# Side-chain replacements in a minibinder against a Tessaracoccus HepT toxin

The binder covered a largely helical surface formed by the two ends of the target chain, where leucines, valines and alanines lay among charged and polar residues. The target was a HepT family RNase toxin of a type VII toxin-antitoxin system from Tessaracoccus, and the binder was a 68-residue miniprotein.

Target sequence: MVPKQFSDVVVLERLRLIERQLRTLADIEANPDRGVIEQLAVERILTQLVDLAVGINLHIVGSLGNVAPTDAAESFREAAAQGLIPRAVAEALIPSVGMRNVLIHEYVRVDEQRVNKAVPLALEQFERYVQSVARWLAAHAG

Starting binder: EDEEDEEQFEIFARVQLGDAEDLDEEERERLLRRLRRRFRRRKRRFKREGKSFLDILADAIREKRRRR

The predicted pose of the binder on its target:
């Protein structure tokens, strides 16, 4: 048996962090009385979700001996090509990379309504991401 | 919902069975029924404890590693 080159513990911990962030995001969305602190938390959570998923993508794709993706969007494309996630999930999450990049660069103002419209998409698609990676782990761990 | 639970059970069962394909269909069905009861029991317990499916999966992987 060839030793695996990825850590299922590391991947599971990152998935748990994604799941925790999704629960917080859902709680904020369920409460319509959102103040400045909650709005900043939403923006932070959206960037964290992308960063956690990219980290998982890079960790697993690199362990398979493939050429490392050159940027975050390519990490999702390569994850799909390697079967970590469905292509539909990768395509749905790639625009979140653009949102994350805008949110971390203070030279561009981001419309609150644009951020708020991203929340339901993030809740749905990052949940699919978690489940797909969990399925991949079940097939490859051990 | 029920579809989510079924997908989670399939993931759980994949870990518990591994890549074993040396069971006949009746043995596989008996084992899957046992695993489904175990999965439902763990899910109820973990729900009471505020834990998620990822915790069930982590435990299952740890158990598989101990069994070798």
């Amino acid at each position: 048996m060839v030793p695996k080159q990825f850590s299922d513990v590391v991947v599971l911990e990152r998935l748990r962090l994604i799941e925790r962030q999704l629960r917080t995001l859902a709680d904020i969305e369920a409460n319509p009385d959102r103040g400045v602190i909650e709005q900043l938390a939403v923006e932070r959570i959206l960037t964290q979700l992308v960063d956690l998923a990219v980290g998982i993508n890079l960790h697993i794709v690199g362990s398979l001996g493939n050429v490392a993706p050159t940027d975050a969007a390519e990490s999702f494309r390569e994850a799909a090509a390697q079967g970590l996630i469905p292509r539909a999930v990768a395509e749905a999450l790639i625009p979140s990379v653009g949102m994350r990049n805008v949110l971390i660069h203070e030279y561009v103002r981001v419309d609150e309504q644009r951020v708020n419209k991203a929340v339901p998409l993030a809740l749905e698609q990052f949940e699919r991401y978690v489940q797909s990676v969990a399925r991949w782990l079940a097939a490859h761990a051990g | 919902e029920d579809e989510e639970d079924e997908e989670q059970f399939e993931i759980f069962a994949r870990v518990q069975l591994g890549d074993a394909e040396d069971l006949d269909e009746e043995e596989r069905e008996r084992l899957l029924r046992r695993l489904r009861r175990r999965f439902r029991r763990r899910k109820r317990r973990f729900k009471r404890e505020g834990k998620s499916f990822l915790d069930i999966l982590a435990d299952a992987i740890r158990e598989k590693r101990r069994r070798r």

All structures and outcomes were computed, with no assay behind any verdict. Each step made replacements in the parent sequence, the best binder design up to that point, and a variant was carried forward only if it was predicted to bind better.

## 1. E10Q+I61R

Glu10, in the binder's first helix, grazed the target's Arg135, while Ile61, in the third, rested on the target's Ala141. Set against the parent sequence, the E10Q+I61R variant was predicted to be a far weaker binder. No reliable complex emerged. A charged arginine may have suited the nonpolar surface poorly, although Glu10 lost its charge at the same time.

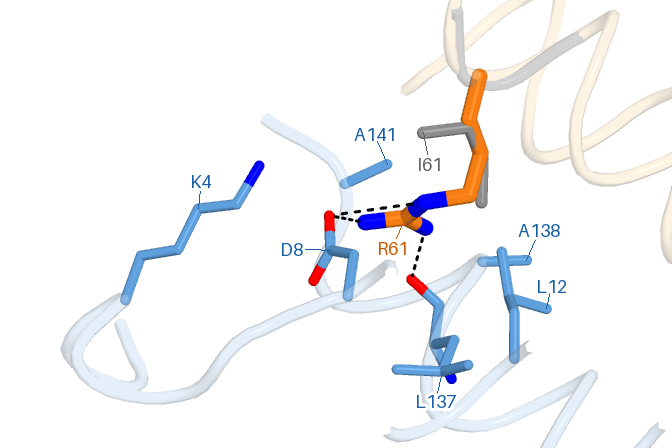
I61R is shown near the target's Asp8, Leu12, Leu137 and Ala141, with the old side chain gray, the new one orange and target residues blue. Throughout, dashed lines are the polar contacts of just the one model drawn; the discussion ignores those that don't recur across predictions.

## 2. E4Q+E10Y+I11Q+D55E

Binder Glu4 lay near the target's like-charged Glu127, Glu10 brushed Arg135, Ile11 packed against Ala134 and Arg135, and Asp55 formed a salt bridge with Arg16. Given these four replacements, the variant was expected to fall far short of the parent in binding. Its placement was uncertain. Making Ile11 polar could have cost hydrophobic contact, among other possible causes.

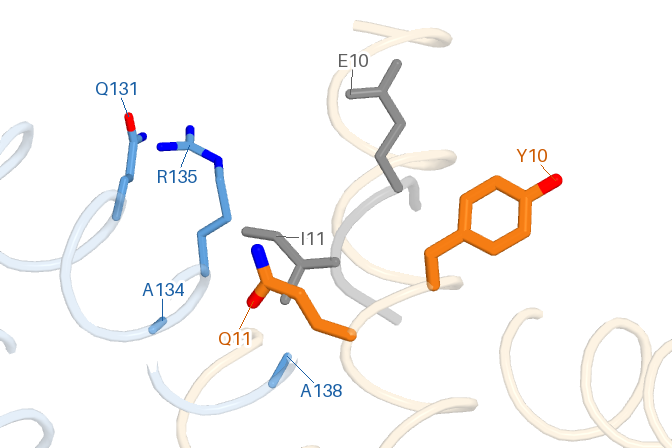
I11Q and E10Y are shown with the target's Gln131, Ala134, Arg135 and Ala138.

## 3. E7M+I11K+L57V+K64Y

Binder Glu7 lay against the target's Gln131, Ile11 against Ala134 and Arg135, and Leu57 against Ala134, while Lys64 just reached Ala141. Our calculations indicated that the replacements strongly disfavored complex formation. No dependable arrangement was found. Lysine may have been repelled by the target's Arg135, and the shorter valine may have left a gap.

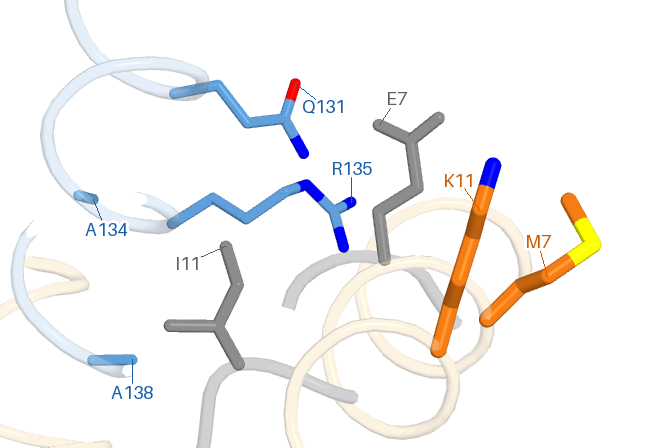
I11K and E7M are overlaid on the parent's pose near the target's Gln131, Ala134, Arg135 and Ala138.

## 4. E7L+D55W

This step replaced two binder acids, Glu7 beside the target's Gln131 and Asp55 paired with its Arg16. The variant was predicted to be a weaker binder than the parent. Its contacts could not be assigned. Hydrophobic side chains cannot form salt bridges, and tryptophan may also have been too bulky.

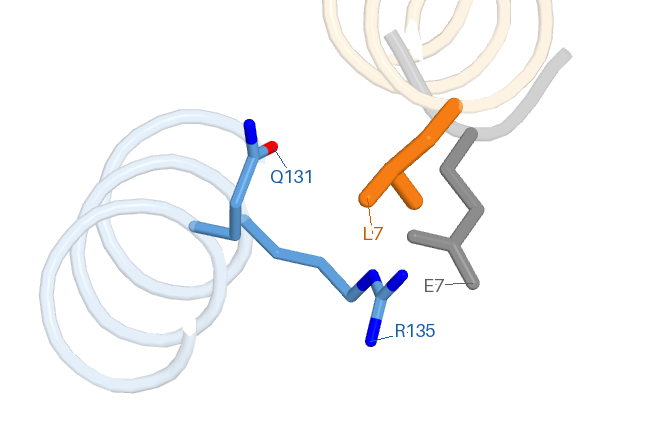
E7L is shown with the target's Gln131 and Arg135.

## 5. R14Q+R68Q

Arg14, in the binder's first helix, lay across the target's Ala138 and Ala139, whereas the terminal Arg68 had no lasting contact. Given R14Q+R68Q, the variant was expected to surpass the parent in binding, and it became the new parent sequence. Gln14 kept the contact with Ala138, and Gln68 lightly touched the target's Gly142. These contacts explained little, though removing positive charge near the target's Arg135 may have helped.

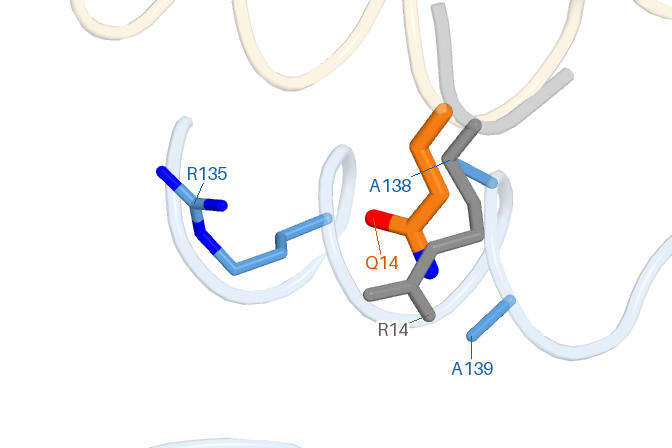
R14Q is shown with the target's Arg135, Ala138 and Ala139.

## 6. Q14N+L54M+A58P+R65K

Binder Gln14 rested on the target's Ala138, and Leu54 nestled among Leu15, Arg16, Glu19 and Val130. Ala58 skimmed the target's Leu12 and Arg16, while Arg65 paired with its Asp8, close to the like-charged Lys4. Our calculations indicated that the replacements heavily disfavored binding. The binding mode was unresolved. Proline, which cannot donate a backbone hydrogen bond, may have distorted the third helix.

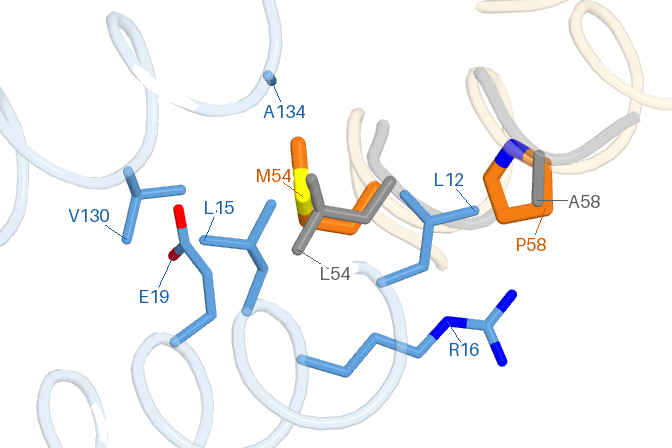
L54M and A58P are shown with the target's Leu12, Leu15, Arg16, Glu19, Val130 and Ala134.

## 7. I11L+L57I

Binder Ile11 and Leu57 both met the target's Ala134, and Ile11 also met Arg135. Relative to the parent, the variant was predicted to be a much weaker binder. It had no well-defined position on the target. Because both replacements kept size and hydrophobicity, the result suggested that side-chain branching mattered at one or both sites.

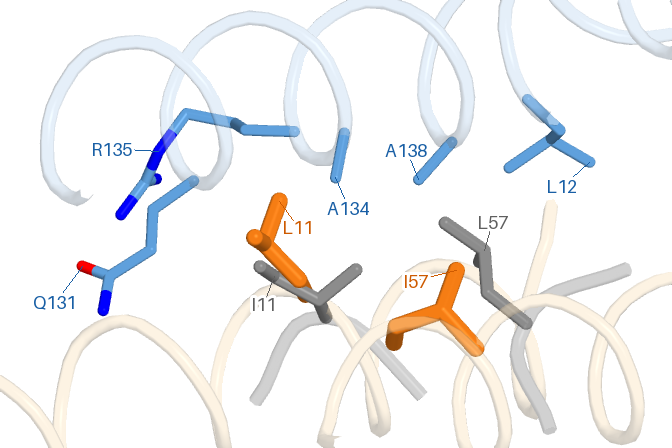
I11L and L57I are shown with the target's Leu12, Gln131, Ala134, Arg135 and Ala138.

## 8. E4D+S52R

Binder Glu4 sat near the target's Glu127, and Ser52, in the loop before the third helix, hydrogen-bonded to its Glu19. With E4D+S52R, binding was expected to fall well below that of the parent. No trustworthy geometry resulted. Aspartate kept the like charge, and arginine probably could not reproduce serine's short-range bond.

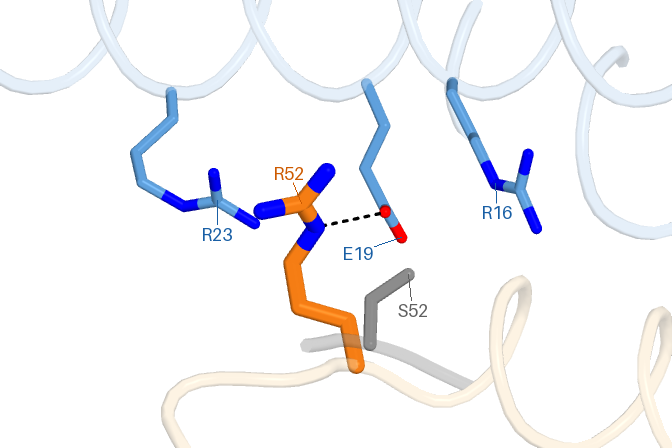
S52R is shown with the target's Arg16, Glu19 and Arg23.

## 9. L57N+Q68E

Binder Leu57 covered the target's Ala134, and Gln68 grazed its Gly142. Our calculations indicated that L57N+Q68E strongly disfavored association. The interface could not be defined. Asparagine likely fitted the nonpolar site poorly, while glutamate may have been unwelcome near the target's carboxyl terminus.

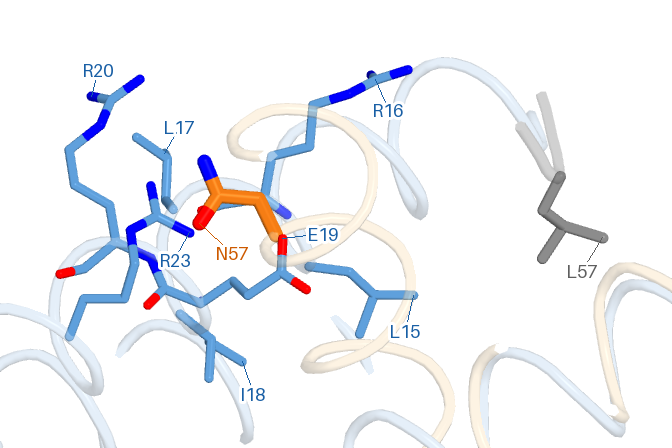
L57N is overlaid on the parent's pose with the target's Leu15 through Arg20 and Arg23.

## 10. Q14S+V15L+A58L+I61L

Binder Gln14 and Val15 both contacted the target's Ala138, Ala58 skimmed Leu12 and Arg16, and Ile61 met Ala141. This variant was predicted to bind far more weakly than the parent. No convincing complex formed in the model. The larger side chains at binder positions 15 and 58 may have caused crowding.

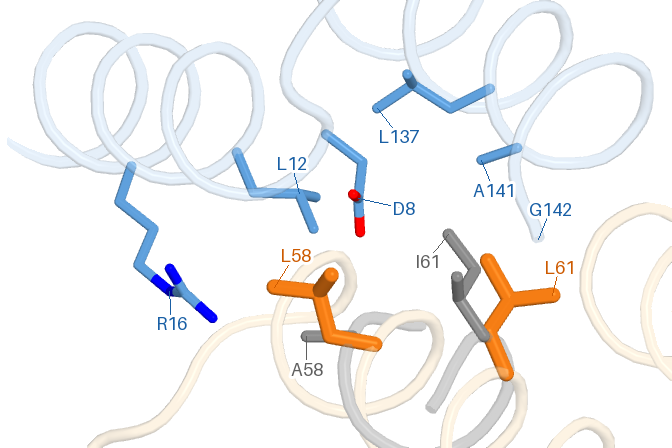
I61L and A58L are overlaid on the parent's pose near the target's Asp8, Leu12, Arg16, Leu137 and Ala141.

## 11. Q14L+D55L

Binder Gln14 lay on the target's Ala138, and Asp55 paired with its Arg16. Given Q14L+D55L, the variant was expected to roughly equal the parent in binding, and the parent was kept. Leu14 still met Ala138 and Leu55 packed against Arg16, while binder Glu7 lost its packing on the target's Gln131. Nonpolar contact may have offset the missing salt bridge, which appeared dispensable in this combination.

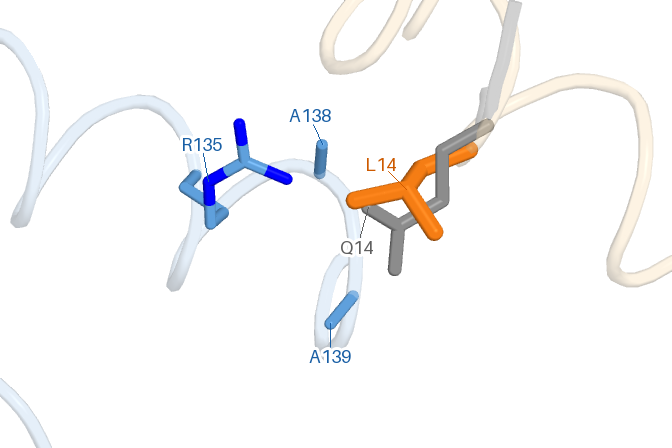
Q14L is shown with the target's Arg135, Ala138 and Ala139.

## 12. Q14N+S52A+I61T+Q68E

Binder Gln14 touched the target's Ala138, Ser52 bonded to Glu19, Ile61 met Ala141, and Gln68 brushed Gly142. Our calculations indicated that the replacements greatly disfavored complex formation. The binder's position remained doubtful. Alanine lacked serine's hydroxyl and threonine offered less nonpolar surface than isoleucine, so either could have contributed.

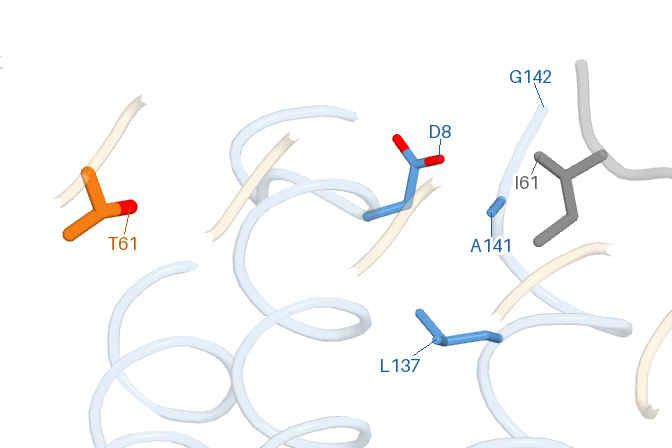
I61T is overlaid on the parent's pose near the target's Asp8, Leu137, Ala141 and Gly142.

## 13. E7Q+S52E

In this parent, binder Glu7 lay against the target's Gln131 and formed a salt bridge with Arg135, while Ser52 bonded to Glu19. The variant was predicted to be a much weaker binder than the parent. No contacts could be read reliably. Neutralizing one partner of a salt bridge and placing an acid beside the target's Glu19 were both plausible causes.

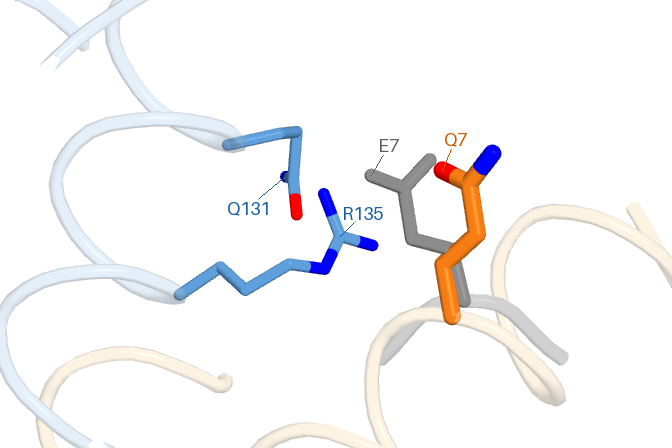
E7Q is shown with the target's Gln131 and Arg135.

## 14. E4M+E10I+I11A+L54M

Binder Glu4 neighbored the target's Glu127, Glu10 by now paired with Arg135, and Ile11 covered Ala134 and Arg135. Binder Leu54 sat among the target's Leu15, Arg16, Glu19 and Val130. With these replacements, the variant was expected to trail the parent by a wide margin. Its orientation was unsettled. Losing a charge pair while disturbing packing on two helices may have been too costly.

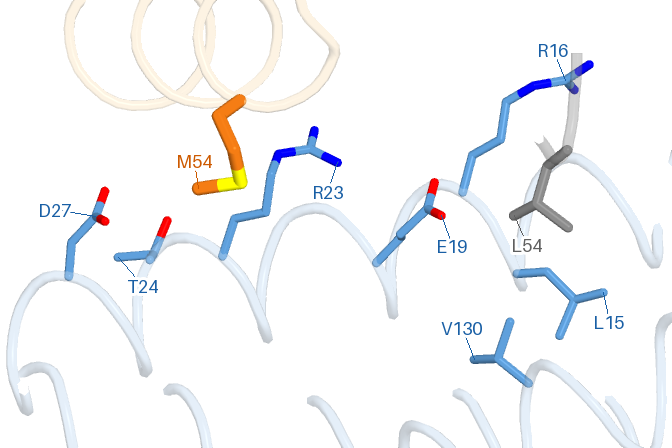
L54M is overlaid on the parent's pose near the target's Leu15, Arg16, Glu19 and Val130.

## 15. E4R+L31E

Binder Glu4 faced the target's Glu127, whereas Leu31, in the second helix, made no persistent target contact. Our calculations indicated that E4R+L31E favored complex formation, and both replacements entered the parent sequence. Arg4 packed against Glu127 and formed a salt bridge with it, while Glu31 stayed out of the interface. Turning repulsion into attraction was the likeliest explanation, although E4R was not tested alone.

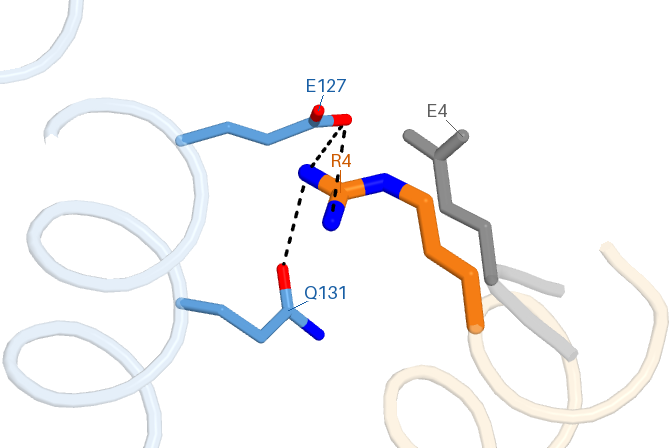
E4R is shown with the target's Glu127 and Gln131.

## 16. Q8N+G18A+I61F+K64Q

Binder Gln8 grazed the target's Gln131, and the loop residue Gly18 had no steady partner. Binder Ile61 rested on the target's Ala141, which Lys64 just reached. The variant was predicted to be a stronger binder than the parent and took its place.

Asn8 hydrogen-bonded to the target's Gln131, Ala18 met Ala141, and Gln64 brushed Ala141 and Gly142. Phe61 spread across the target's Asp8, Leu12, Leu137 and Ala141, touching both ends of the chain. Broader nonpolar coverage and the new hydrogen bond probably helped, but their shares could not be separated.

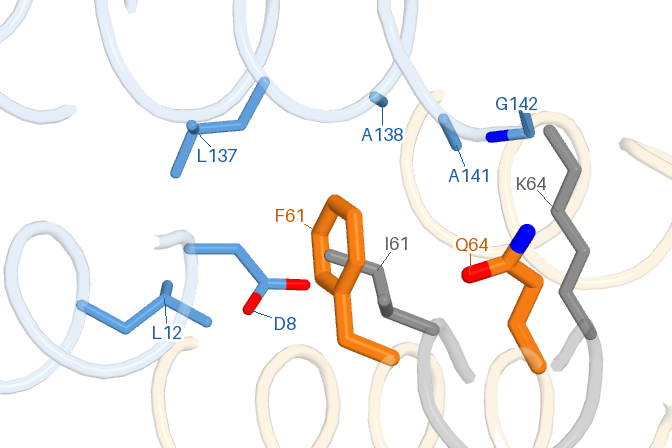
I61F and K64Q are shown with the target's Asp8, Leu12, Leu137, Ala138, Ala141 and Gly142.

## 17. E7D+Q68E

Binder Glu7 packed against the target's Gln131 and Arg135, forming a hydrogen bond with the former and a salt bridge with the latter. Binder Gln68 grazed the target's Gly142. Given E7D+Q68E, the variant was expected to fall short of the parent in binding. Asp7 kept only the salt bridge, and Glu68 had no lasting contact. Aspartate, one methylene shorter, apparently could not reach both partners.

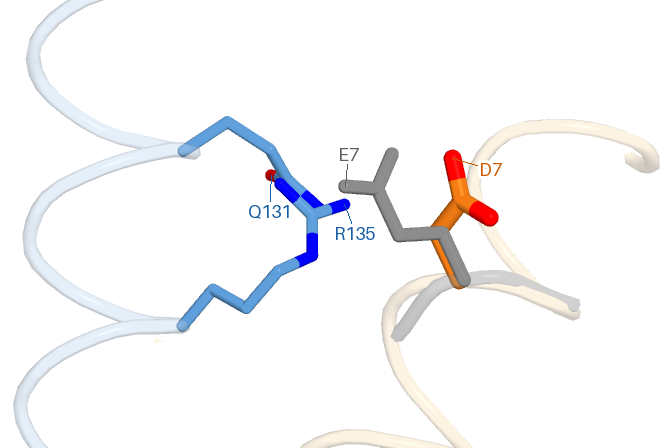
E7D is shown with the target's Gln131 and Arg135.

## 18. E25D+R62A

Neither Glu25, in the binder's second helix, nor Arg62, in the third, contacted the target consistently. Our calculations indicated that E25D+R62A was about neutral toward complex formation, and the parent was retained. Asp25 and Ala62 also stayed clear of the target, which probably explained the similar result.

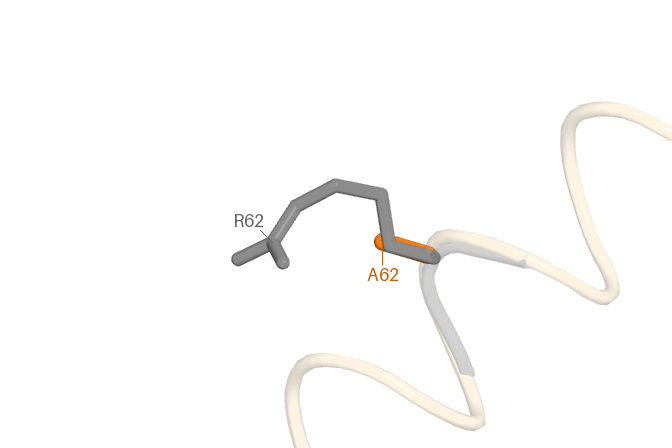
R62A is shown with no target residue close enough to be drawn.

## The resulting design

The best design came from step 16 and carried E4R+Q8N+R14Q+G18A+L31E+I61F+K64Q+R68Q. It was predicted to bind far better than the starting design, with a confidently modelled interface.

Final binder: EDERDEENFEIFAQVQLADAEDLDEEERERELRRLRRRFRRRKRRFKREGKSFLDILADAFREQRRRQ

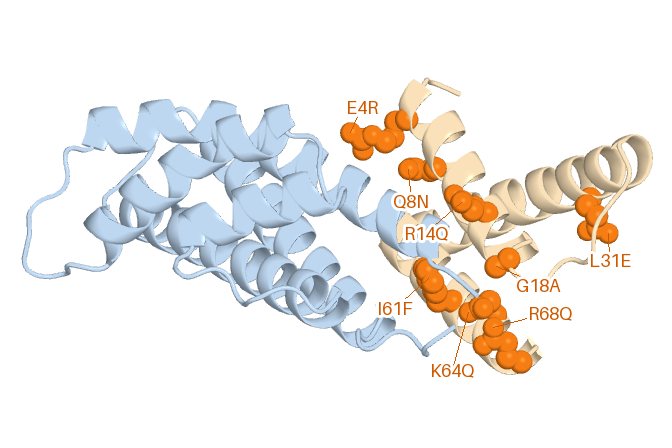
The final complex is shown with the target pale blue, the binder pale orange and side chains that differ from the start as orange spheres.

## What the predictions favored on this target

Because replacements always came in groups, preferences at single positions were inferences. Along the binder's first helix, the predictions favored complementary charges and hydrogen bonds: Arg4 opposite the target's Glu127, Asn8 at Gln131, Glu10 at Arg135, and Glu7, long enough to reach both Gln131 and Arg135. On the other side of the site, binder Ser52 bonded to the target's Glu19, Asp55 paired with Arg16, and Arg65 paired with Asp8.

Between these, the predictions favored closely fitted nonpolar side chains. Binder Ile11 and Val15 covered the target's Ala138, Ala18 met Ala141, Leu54 lay on Leu15 and Val130, Leu57 on Leu12 and Ala134, and the aromatic Phe61 spanned Leu12, Leu137 and Ala141. An uncharged residue suited binder position 14, where leucine was tolerated together with leucine at 55.

The predictions argued against an acid at binder position 4, a shorter or uncharged residue at 7, a polar or charged residue at 61, and proline within the third helix. Every variant that altered binder Ile11, Ser52, Leu54 or Leu57 was predicted to bind far more weakly, even when the replacement was conservative.